# A nanobody against an Oleidesulfovibrio Hpt domain

The binder covered a mostly helical face of an Hpt domain protein from Oleidesulfovibrio. On one side, a short loop and its flanking helices presented leucines, a tyrosine and a few charged residues. On the other lay a more polar helical stretch.

Target sequence: MATRPMELPVFAPDEAAQHLGLRREDVLYLAGMFLQDVKAWRETLETVAVQPDLLRAAAHRLKGEAANLGAQALRAAAFALESAILSGSCRVQTEELRLALLAELEAFAQEMHDGWQGKEAGVSKVTD

Starting nanobody (VHH): EVQLVESGGGLVQAGGSLRLSCVASGIILADNVNAWYRQPPGNERDWVATIIKGITRAADSVKGRFTVSRDNAKNTLYLQMNSLEPEDTATYYCWDQMDDIWGQGTLVTVSS

This is the structural model for those sequences.
Amino acid sequence: MATRPMELPVFAPDEAAQHLGLRREDVLYLAGMFLQDVKAWRETLETVAVQPDLLRAAAHRLKGEAANLGAQALRAAAFALESAILSGSCRVQTEELRLALLAELEAFAQEMHDGWQGKEAGVSKVTD
Amino acid sequence: EVQLVESGGGLVQAGGSLRLSCVASGIILADNVNAWYRQPPGNERDWVATIIKGITRAADSVKGRFTVSRDNAKNTLYLQMNSLEPEDTATYYCWDQMDDIWGQGTLVTVSS
């Protein structure tokens, strides 16, 4: 597994809600919609892995999506990859950051499934 | 080449209405988080309203009076302002969260 870039929350819905002028329920709804796209994001990051301009564009979009969700670790990994490509980093470093981004995408998906049961319009927290 | 341009501001009497527009070029607004903020004279920029996908929210101070909307075909964000009060006097800005881009602002002055 690629290295985790930082110890940031996988999901911070209250912070995101406050920043965007949304309610917590809105962020949960957006997270549920994003979960439907996780497979597509994984496939995109794999498809564009050796195409720096396309990989940068994907990282940029994913950074913005993650910010809307309070997915702070995911956002940071996307930012790191975008920044590395823009600064001309080598293929090896870029590949490490791409794998780290994929790992954070999976961590977000896992967090939603473990602690936040998905619904058609959003997610609800599962309490034992 | 990427820019947001607000328009529709001006002088209006208290109780009146205005419709602000924000036209985007170089980016597509659809499905992005977009917001209106305002900066009253001598004060900090305050959040007014946010739109993302099918969700709209507005600050308590303008709830029921202001409505944010977006026309994706025209790539334009709107703010409908009704029942205007002197404290609504401010420069109004639109914002696109995806690229963290602000417009230049449009001045709204509400007279007593």

All structures and binding outcomes here came from computation, with no experimental measurement behind them. Residues are numbered sequentially along each chain, rather than by an antibody scheme. Every edit was in the binder, and each variant was compared with the template, the best design up to that point.

## CDR2 and CDR3 across the target face

The first variant combined Lys53Met in CDR2 with Asp99Asn in CDR3. Lys53 had packed against target Leu30 and Met33, and Asp99 had hydrogen-bonded to target His60. The predicted verdict was an impaired binder. Met53 kept only the Met33 contact, while Asn99 still bonded to His60. The lost Leu30 contact or either missing charge could have been responsible.

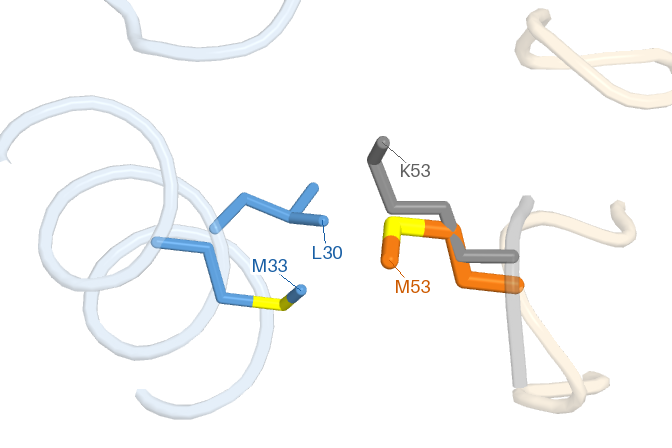
Lys53Met near target Leu30 and Met33, with the old side chain gray, the new one orange and target residues blue. These views use one predicted model apiece and draw its polar contacts as dashes; the text counts only contacts that most of the models share.

Thr50Leu replaced a CDR2 residue that hydrogen-bonded to the backbone of target Leu20 and packed on Leu22. Predicted binding strength shrank sharply. Leu50 only grazed Leu20, and although binder Lys53 gained a salt bridge to target Glu65, other contacts with target Gly21, Leu22 and Arg23 disappeared. Leucine has no hydroxyl to offer the backbone, and its bulk probably unsettled the neighboring residues.

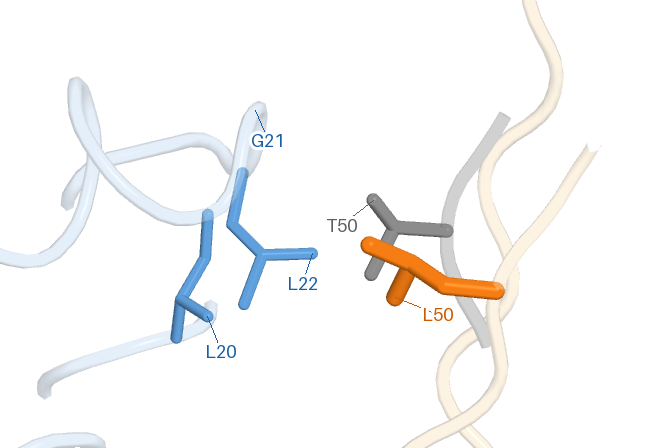
Thr50Leu beside target Leu20, Gly21 and Leu22.

Arg57Tyr altered a CDR2 residue that lay against target Leu22 and Arg23 and formed a salt bridge with Asp26, despite sharing the charge of Arg23. The edit greatly destabilized the modelled complex, and no reliable binding arrangement emerged. Tyrosine could replace neither the charge nor the flexible reach of arginine, which likely mattered here.

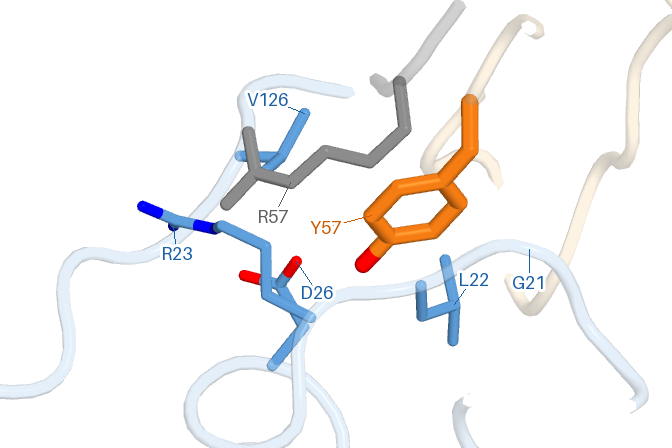
Arg57Tyr with target Gly21, Leu22, Arg23 and Asp26.

Lys53His and Asp99Glu revisited the contacts with target Leu30 and Met33 and the hydrogen bond to target His60. This variant was predicted to bind about as effectively as the template, which stayed in place. His53 touched only Met33, and Glu99 kept both the bond and the negative charge. The edits may each have been neutral, or may have offset one another.

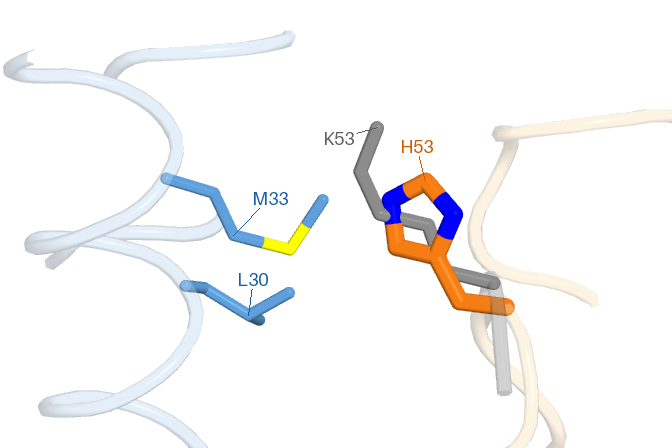
Lys53His near target Leu30 and Met33.

Ile55Arg came with Asp99Ser. Ile55, in CDR2, had rested on target Asp26 and Tyr29, while Asp99 had bonded to target His60. Modelling suggested that the binder lost much of its affinity. Its placement became too uncertain to read contacts from. A long, charged chain may have fitted poorly where isoleucine sat, but the serine could also have contributed.

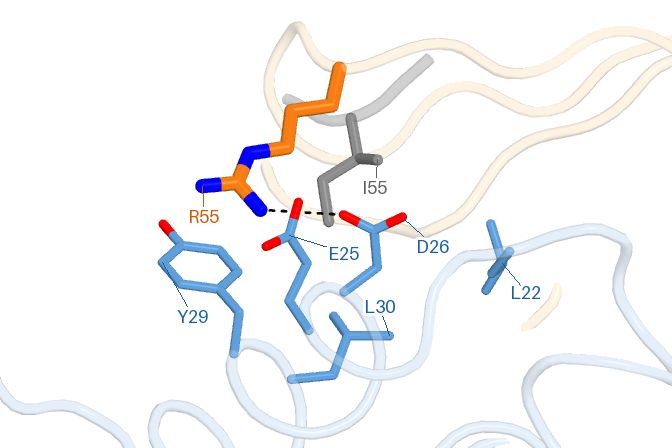
Ile55Arg among target Leu22, Glu25, Asp26, Tyr29 and Leu30.

Ile52Tyr was paired with Gln97His. In CDR2, Ile52 had packed on target Leu22 and Leu30; in CDR3, Gln97 had brushed target Leu20, Gly64, Ala67 and Asn68. The computed result was a severely impaired binder with no dependable docked position. Both edits introduced rigid rings, so crowding was plausible at either site.

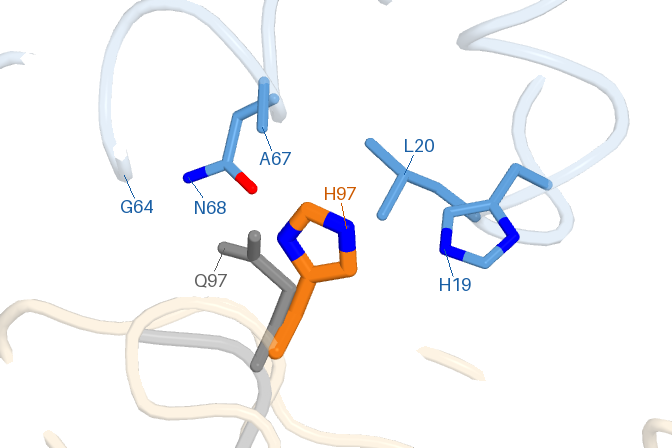
Gln97His with target His19, Leu20, Gly64, Ala67 and Asn68.

## The His60 helix and the Asp26 helix

Asp31Asn and Met98Gln were tested together. Asp31, in CDR1, had no stable contact, and Met98, in CDR3, packed on target Arg61 and Gly64. Predicted binding strength grew, and this variant became the template. Gln98 still lay against Arg61 and now hydrogen-bonded to it and to the backbone of target His60. Asn31 grazed Arg61, and binder Gln97 gained a hydrogen bond to target Asn68. An amide probably suited this polar helix better than methionine, although the two edits were not separated.

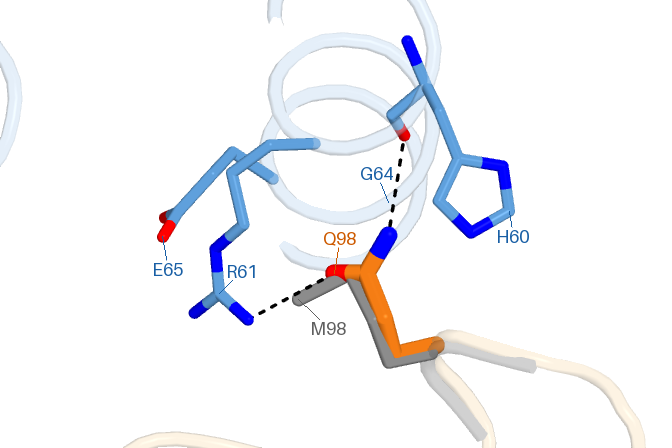
Met98Gln with target His60, Arg61, Gly64 and Glu65.

Ile55Gln, on its own, replaced the side chain resting on target Asp26 and Tyr29. It strongly destabilized the predicted complex, leaving no trustworthy pose. Together with the earlier arginine variant, this suggested that the site favored a compact nonpolar side chain over a flexible polar one.

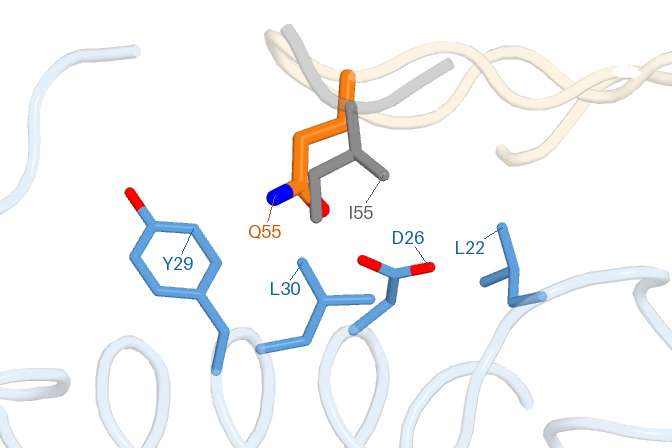
Ile55Gln near target Leu22, Asp26, Tyr29 and Leu30.

The next variant joined Thr56Val to Asp99Glu. Thr56, in CDR2, had no lasting target contact, and Asp99 hydrogen-bonded to target His60. The variant was predicted to be a stronger binder than the template and replaced it. Glu99 kept the bond and also packed against His60, plausibly thanks to its extra methylene. Val56 made no regular contact, while binder Ile55 shifted from target Tyr29 to Leu30. Since Asp99Glu had brought no net gain alongside Lys53His, credit could not go to it alone.

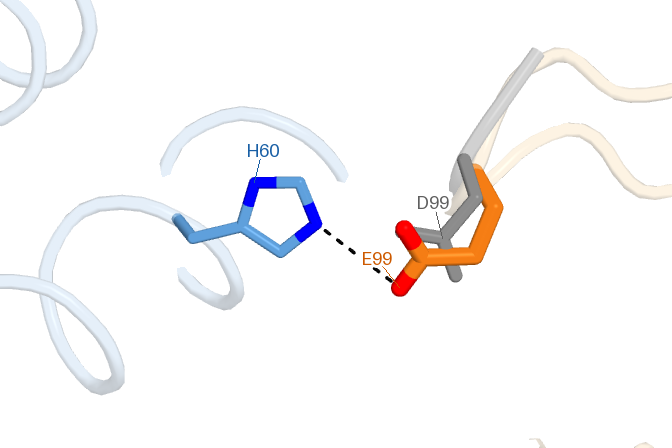
Asp99Glu beside target His60.

Ile55Leu changed only the branching of a side chain that now touched target Asp26 and Leu30. Modelling indicated a large loss of affinity. Leu55 kept both contacts and added target Tyr29, so the contacts did not explain the result. Isoleucine's branch next to the backbone may have helped hold the CDR2 turn in shape.

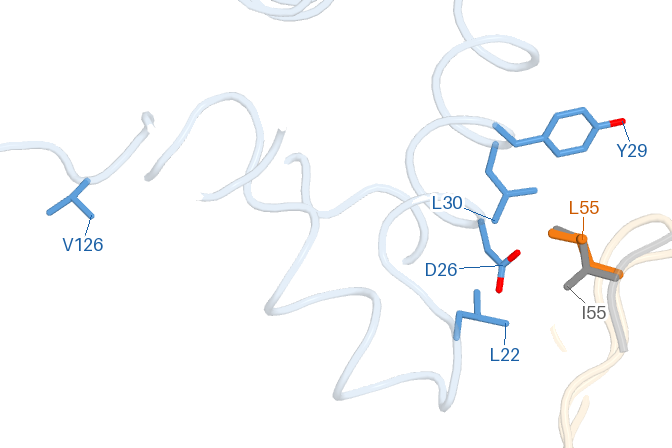
Ile55Leu among target Leu22, Asp26, Tyr29 and Leu30.

## The CDR2 turn and its partners in the other loops

Gly54Ile accompanied Arg57Ser. Gly54 had no persistent contact, whereas Arg57 packed on target Leu22 and Arg23 and paired with Asp26. The predicted verdict was a badly impaired binder. Ser57 hydrogen-bonded to the backbone of target Gly21, but the salt bridge was gone, and Ile54 only skimmed target Tyr29. Binder Ile52 and Ile55 picked up contacts, yet Val33 lost target Leu20, and both Thr50 and Ile52 lost target Leu22. The shorter serine, a strained turn or both may have loosened the grip on these leucines.

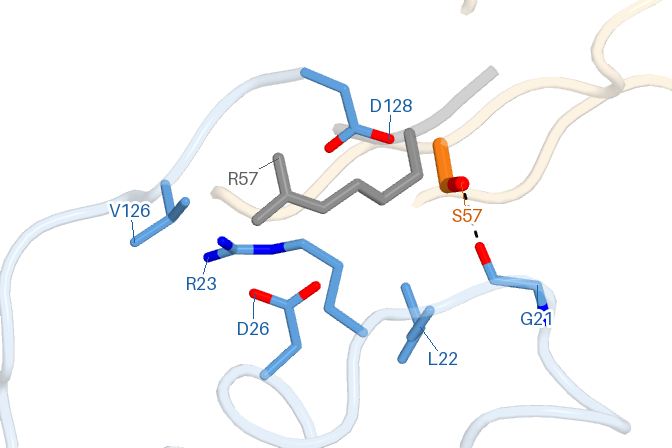
Arg57Ser with target Gly21, Leu22, Arg23 and Asp26.

Asn32Leu was combined with Gly54Asn. In this template, CDR1 residue Asn32 hydrogen-bonded to target Arg61, while Gly54 had no regular partner. Computed binding strength fell steeply. Leu32 held no contact, and Asn54 merely brushed target Tyr29. Binder Ile52 and Ile55 again gained contacts, but Gln97 lost its bond to target Asn68 and Gln98 its packing on Arg61. Removing the amide may have weakened this polar network, though the glycine edit was also suspect.

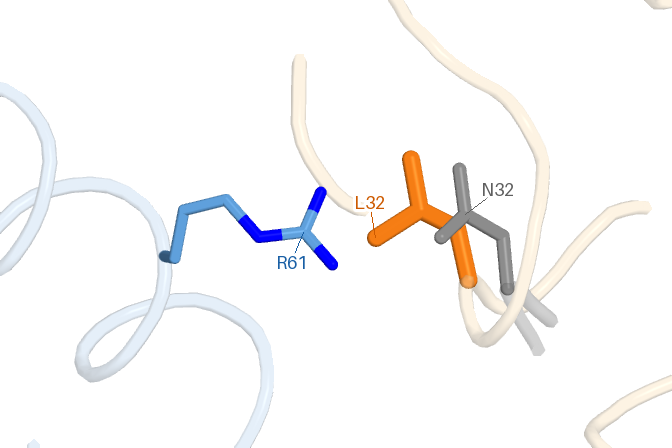
Asn32Leu beside target Arg61.

Arg57Asp and Gln98Tyr changed both sides of the interface. Arg57 had held target Leu22, Arg23 and Asp26; Gln98 had bonded to the backbone of target His60 and packed on Arg61. The pair greatly destabilized the modelled complex, and the binder could not be placed reliably. Aspartate might have attracted Arg23, but would likely have repelled Asp26, and tyrosine removed the amide facing the polar helix.

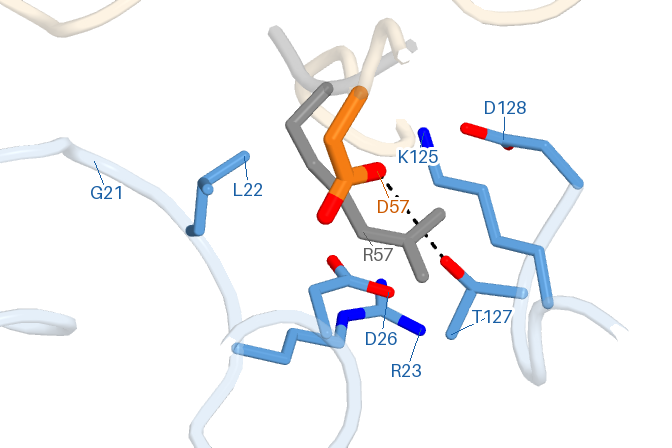
Arg57Asp with target Gly21, Leu22, Arg23 and Asp26.

Gly54Asn was next paired with Gln97Pro. Gly54 lacked a stable contact, while Gln97 hydrogen-bonded to target Asn68 and the backbone of Gly64. This variant was predicted to be a far weaker binder than the template. Asn54 found no steady partner, and Pro97 packed on target Leu20 without either bond. Binder Trp95 reached target His19, and Gln98 traded target His60 and Arg61 for Gly64. Proline may have reshaped CDR3, although Gly54Asn could have shared the cost.

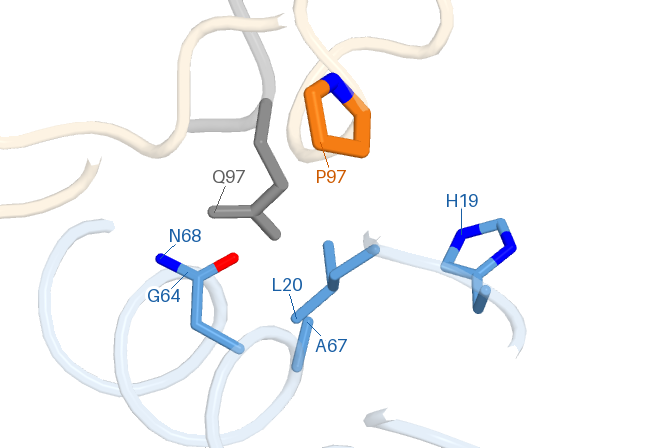
Gln97Pro with target His19, Leu20, Gly64, Ala67 and Asn68.

## Around target Leu20 and Leu22

Thr50Ile came with Gly54Asp. Thr50 had bonded to the backbone of target Leu20 and packed on Leu22; Gly54 had no consistent contact. Modelling suggested a heavy loss of affinity. Ile50 packed on Leu20 without the bond, and binder Val33 and Arg57 lost their packing on target Leu20 and Arg23, respectively. Asp54 hydrogen-bonded to target Tyr29, which binder Ile55 also reached. As with Thr50Leu, the missing hydroxyl was a likely cause, here confounded by the glycine edit.

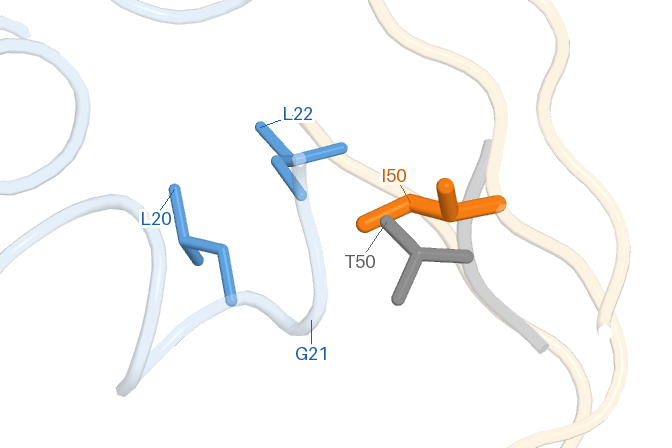
Thr50Ile beside target Leu20, Gly21 and Leu22.

Val33Ile was tested with Gly54Ala. Val33, in CDR1, packed on target Leu20 and Asn68, and Gly54 had no steady partner. The computed verdict was a much impaired binder. Ile33 retained both contacts, Ala54 made no lasting ones, and binder Ile55 added target Tyr29, so the contacts offered little explanation. Glycine permits backbone angles that other residues resist, and the turn may have relied on that, though Ile33 could not be excluded.

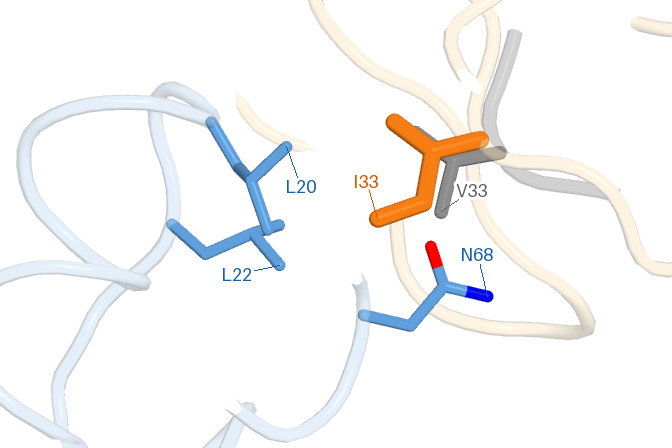
Val33Ile with target Leu20, Leu22 and Asn68.

Arg57Lys kept the positive charge of the residue that paired with target Asp26 and packed on Leu22 and Arg23. Predicted binding strength shrank markedly. Lys57 preserved the salt bridge and the Leu22 contact, and stayed near the like charge of Arg23 without packing on it. Binder Ile52 lost target Leu22, while Ile55 gained target Tyr29. Charge alone seemed insufficient: arginine's flat guanidinium group probably supplied packing that lysine could not.

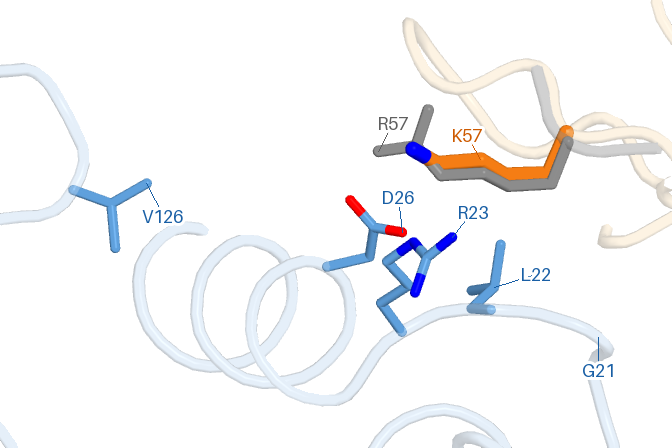
Arg57Lys with target Gly21, Leu22, Arg23 and Asp26.

Val33Leu enlarged the side chain lying against target Leu20 and Asn68. It stabilized the predicted complex and was carried forward. Leu33 kept both partners, and binder Ile52 also reached Asn68. Binder Lys53 gave up target Met33 and formed a salt bridge with target Glu65. Leucine may have filled the space more fully and settled CDR2, although those same new contacts had appeared separately in weaker variants.

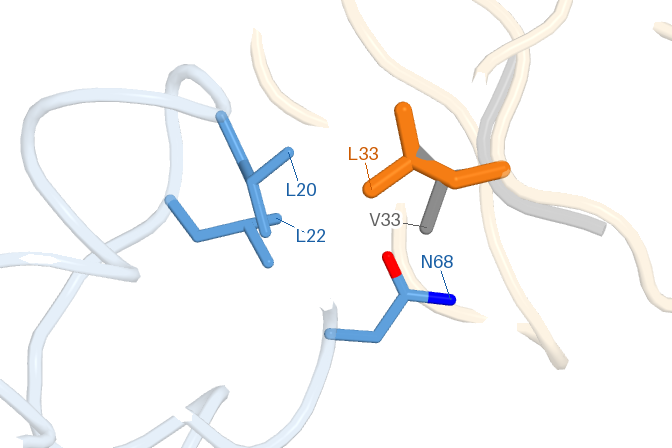
Val33Leu with target Leu20, Leu22 and Asn68.

## The interface as a whole

The best design carried Asp31Asn, Val33Leu, Thr56Val, Met98Gln and Asp99Glu. It was predicted to bind far better than the starting nanobody, with a confidently modelled interface.

Final sequence: EVQLVESGGGLVQAGGSLRLSCVASGIILANNLNAWYRQPPGNERDWVATIIKGIVRAADSVKGRFTVSRDNAKNTLYLQMNSLEPEDTATYYCWDQQEDIWGQGTLVTVSS

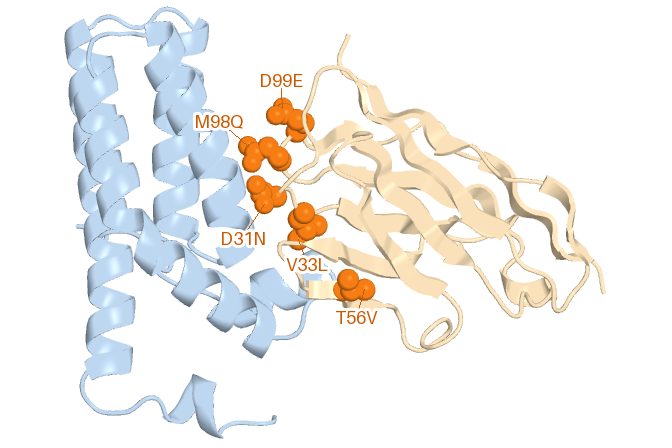
The final complex, with the target pale blue, the binder pale orange and side chains that differ from the start as orange spheres.

The predictions favored nonpolar cover for target Leu20, Leu22 and Leu30, supplied by binder Leu33, Ile52, Ile55 and Trp95, with framework Trp47 on target Gly21. CDR2 appeared to need a small hydroxyl-bearing residue at position 50 for the Leu20 backbone, isoleucine's particular shape at 55, and arginine at 57 to pair with Asp26 while packing on the target loop. Binder Lys53 linked target Leu30 and Glu65, though it was never edited alone.

On the opposite helix, the predictions favored hydrogen-bonding side chains: binder Asn32 toward target Arg61, Gln97 toward Asn68, Gln98 toward Arg61 and the His60 backbone, and Glu99 against His60. That evidence came from paired edits and was less specific.

The predictions argued against larger nonpolar residues at binder position 50, even conservative substitutions at 55 and 57 and, less certainly, rings at 52, 97 and 98. Every variant replacing Gly54 also fared far worse, though always with a second edit, so keeping that glycine was the safer reading.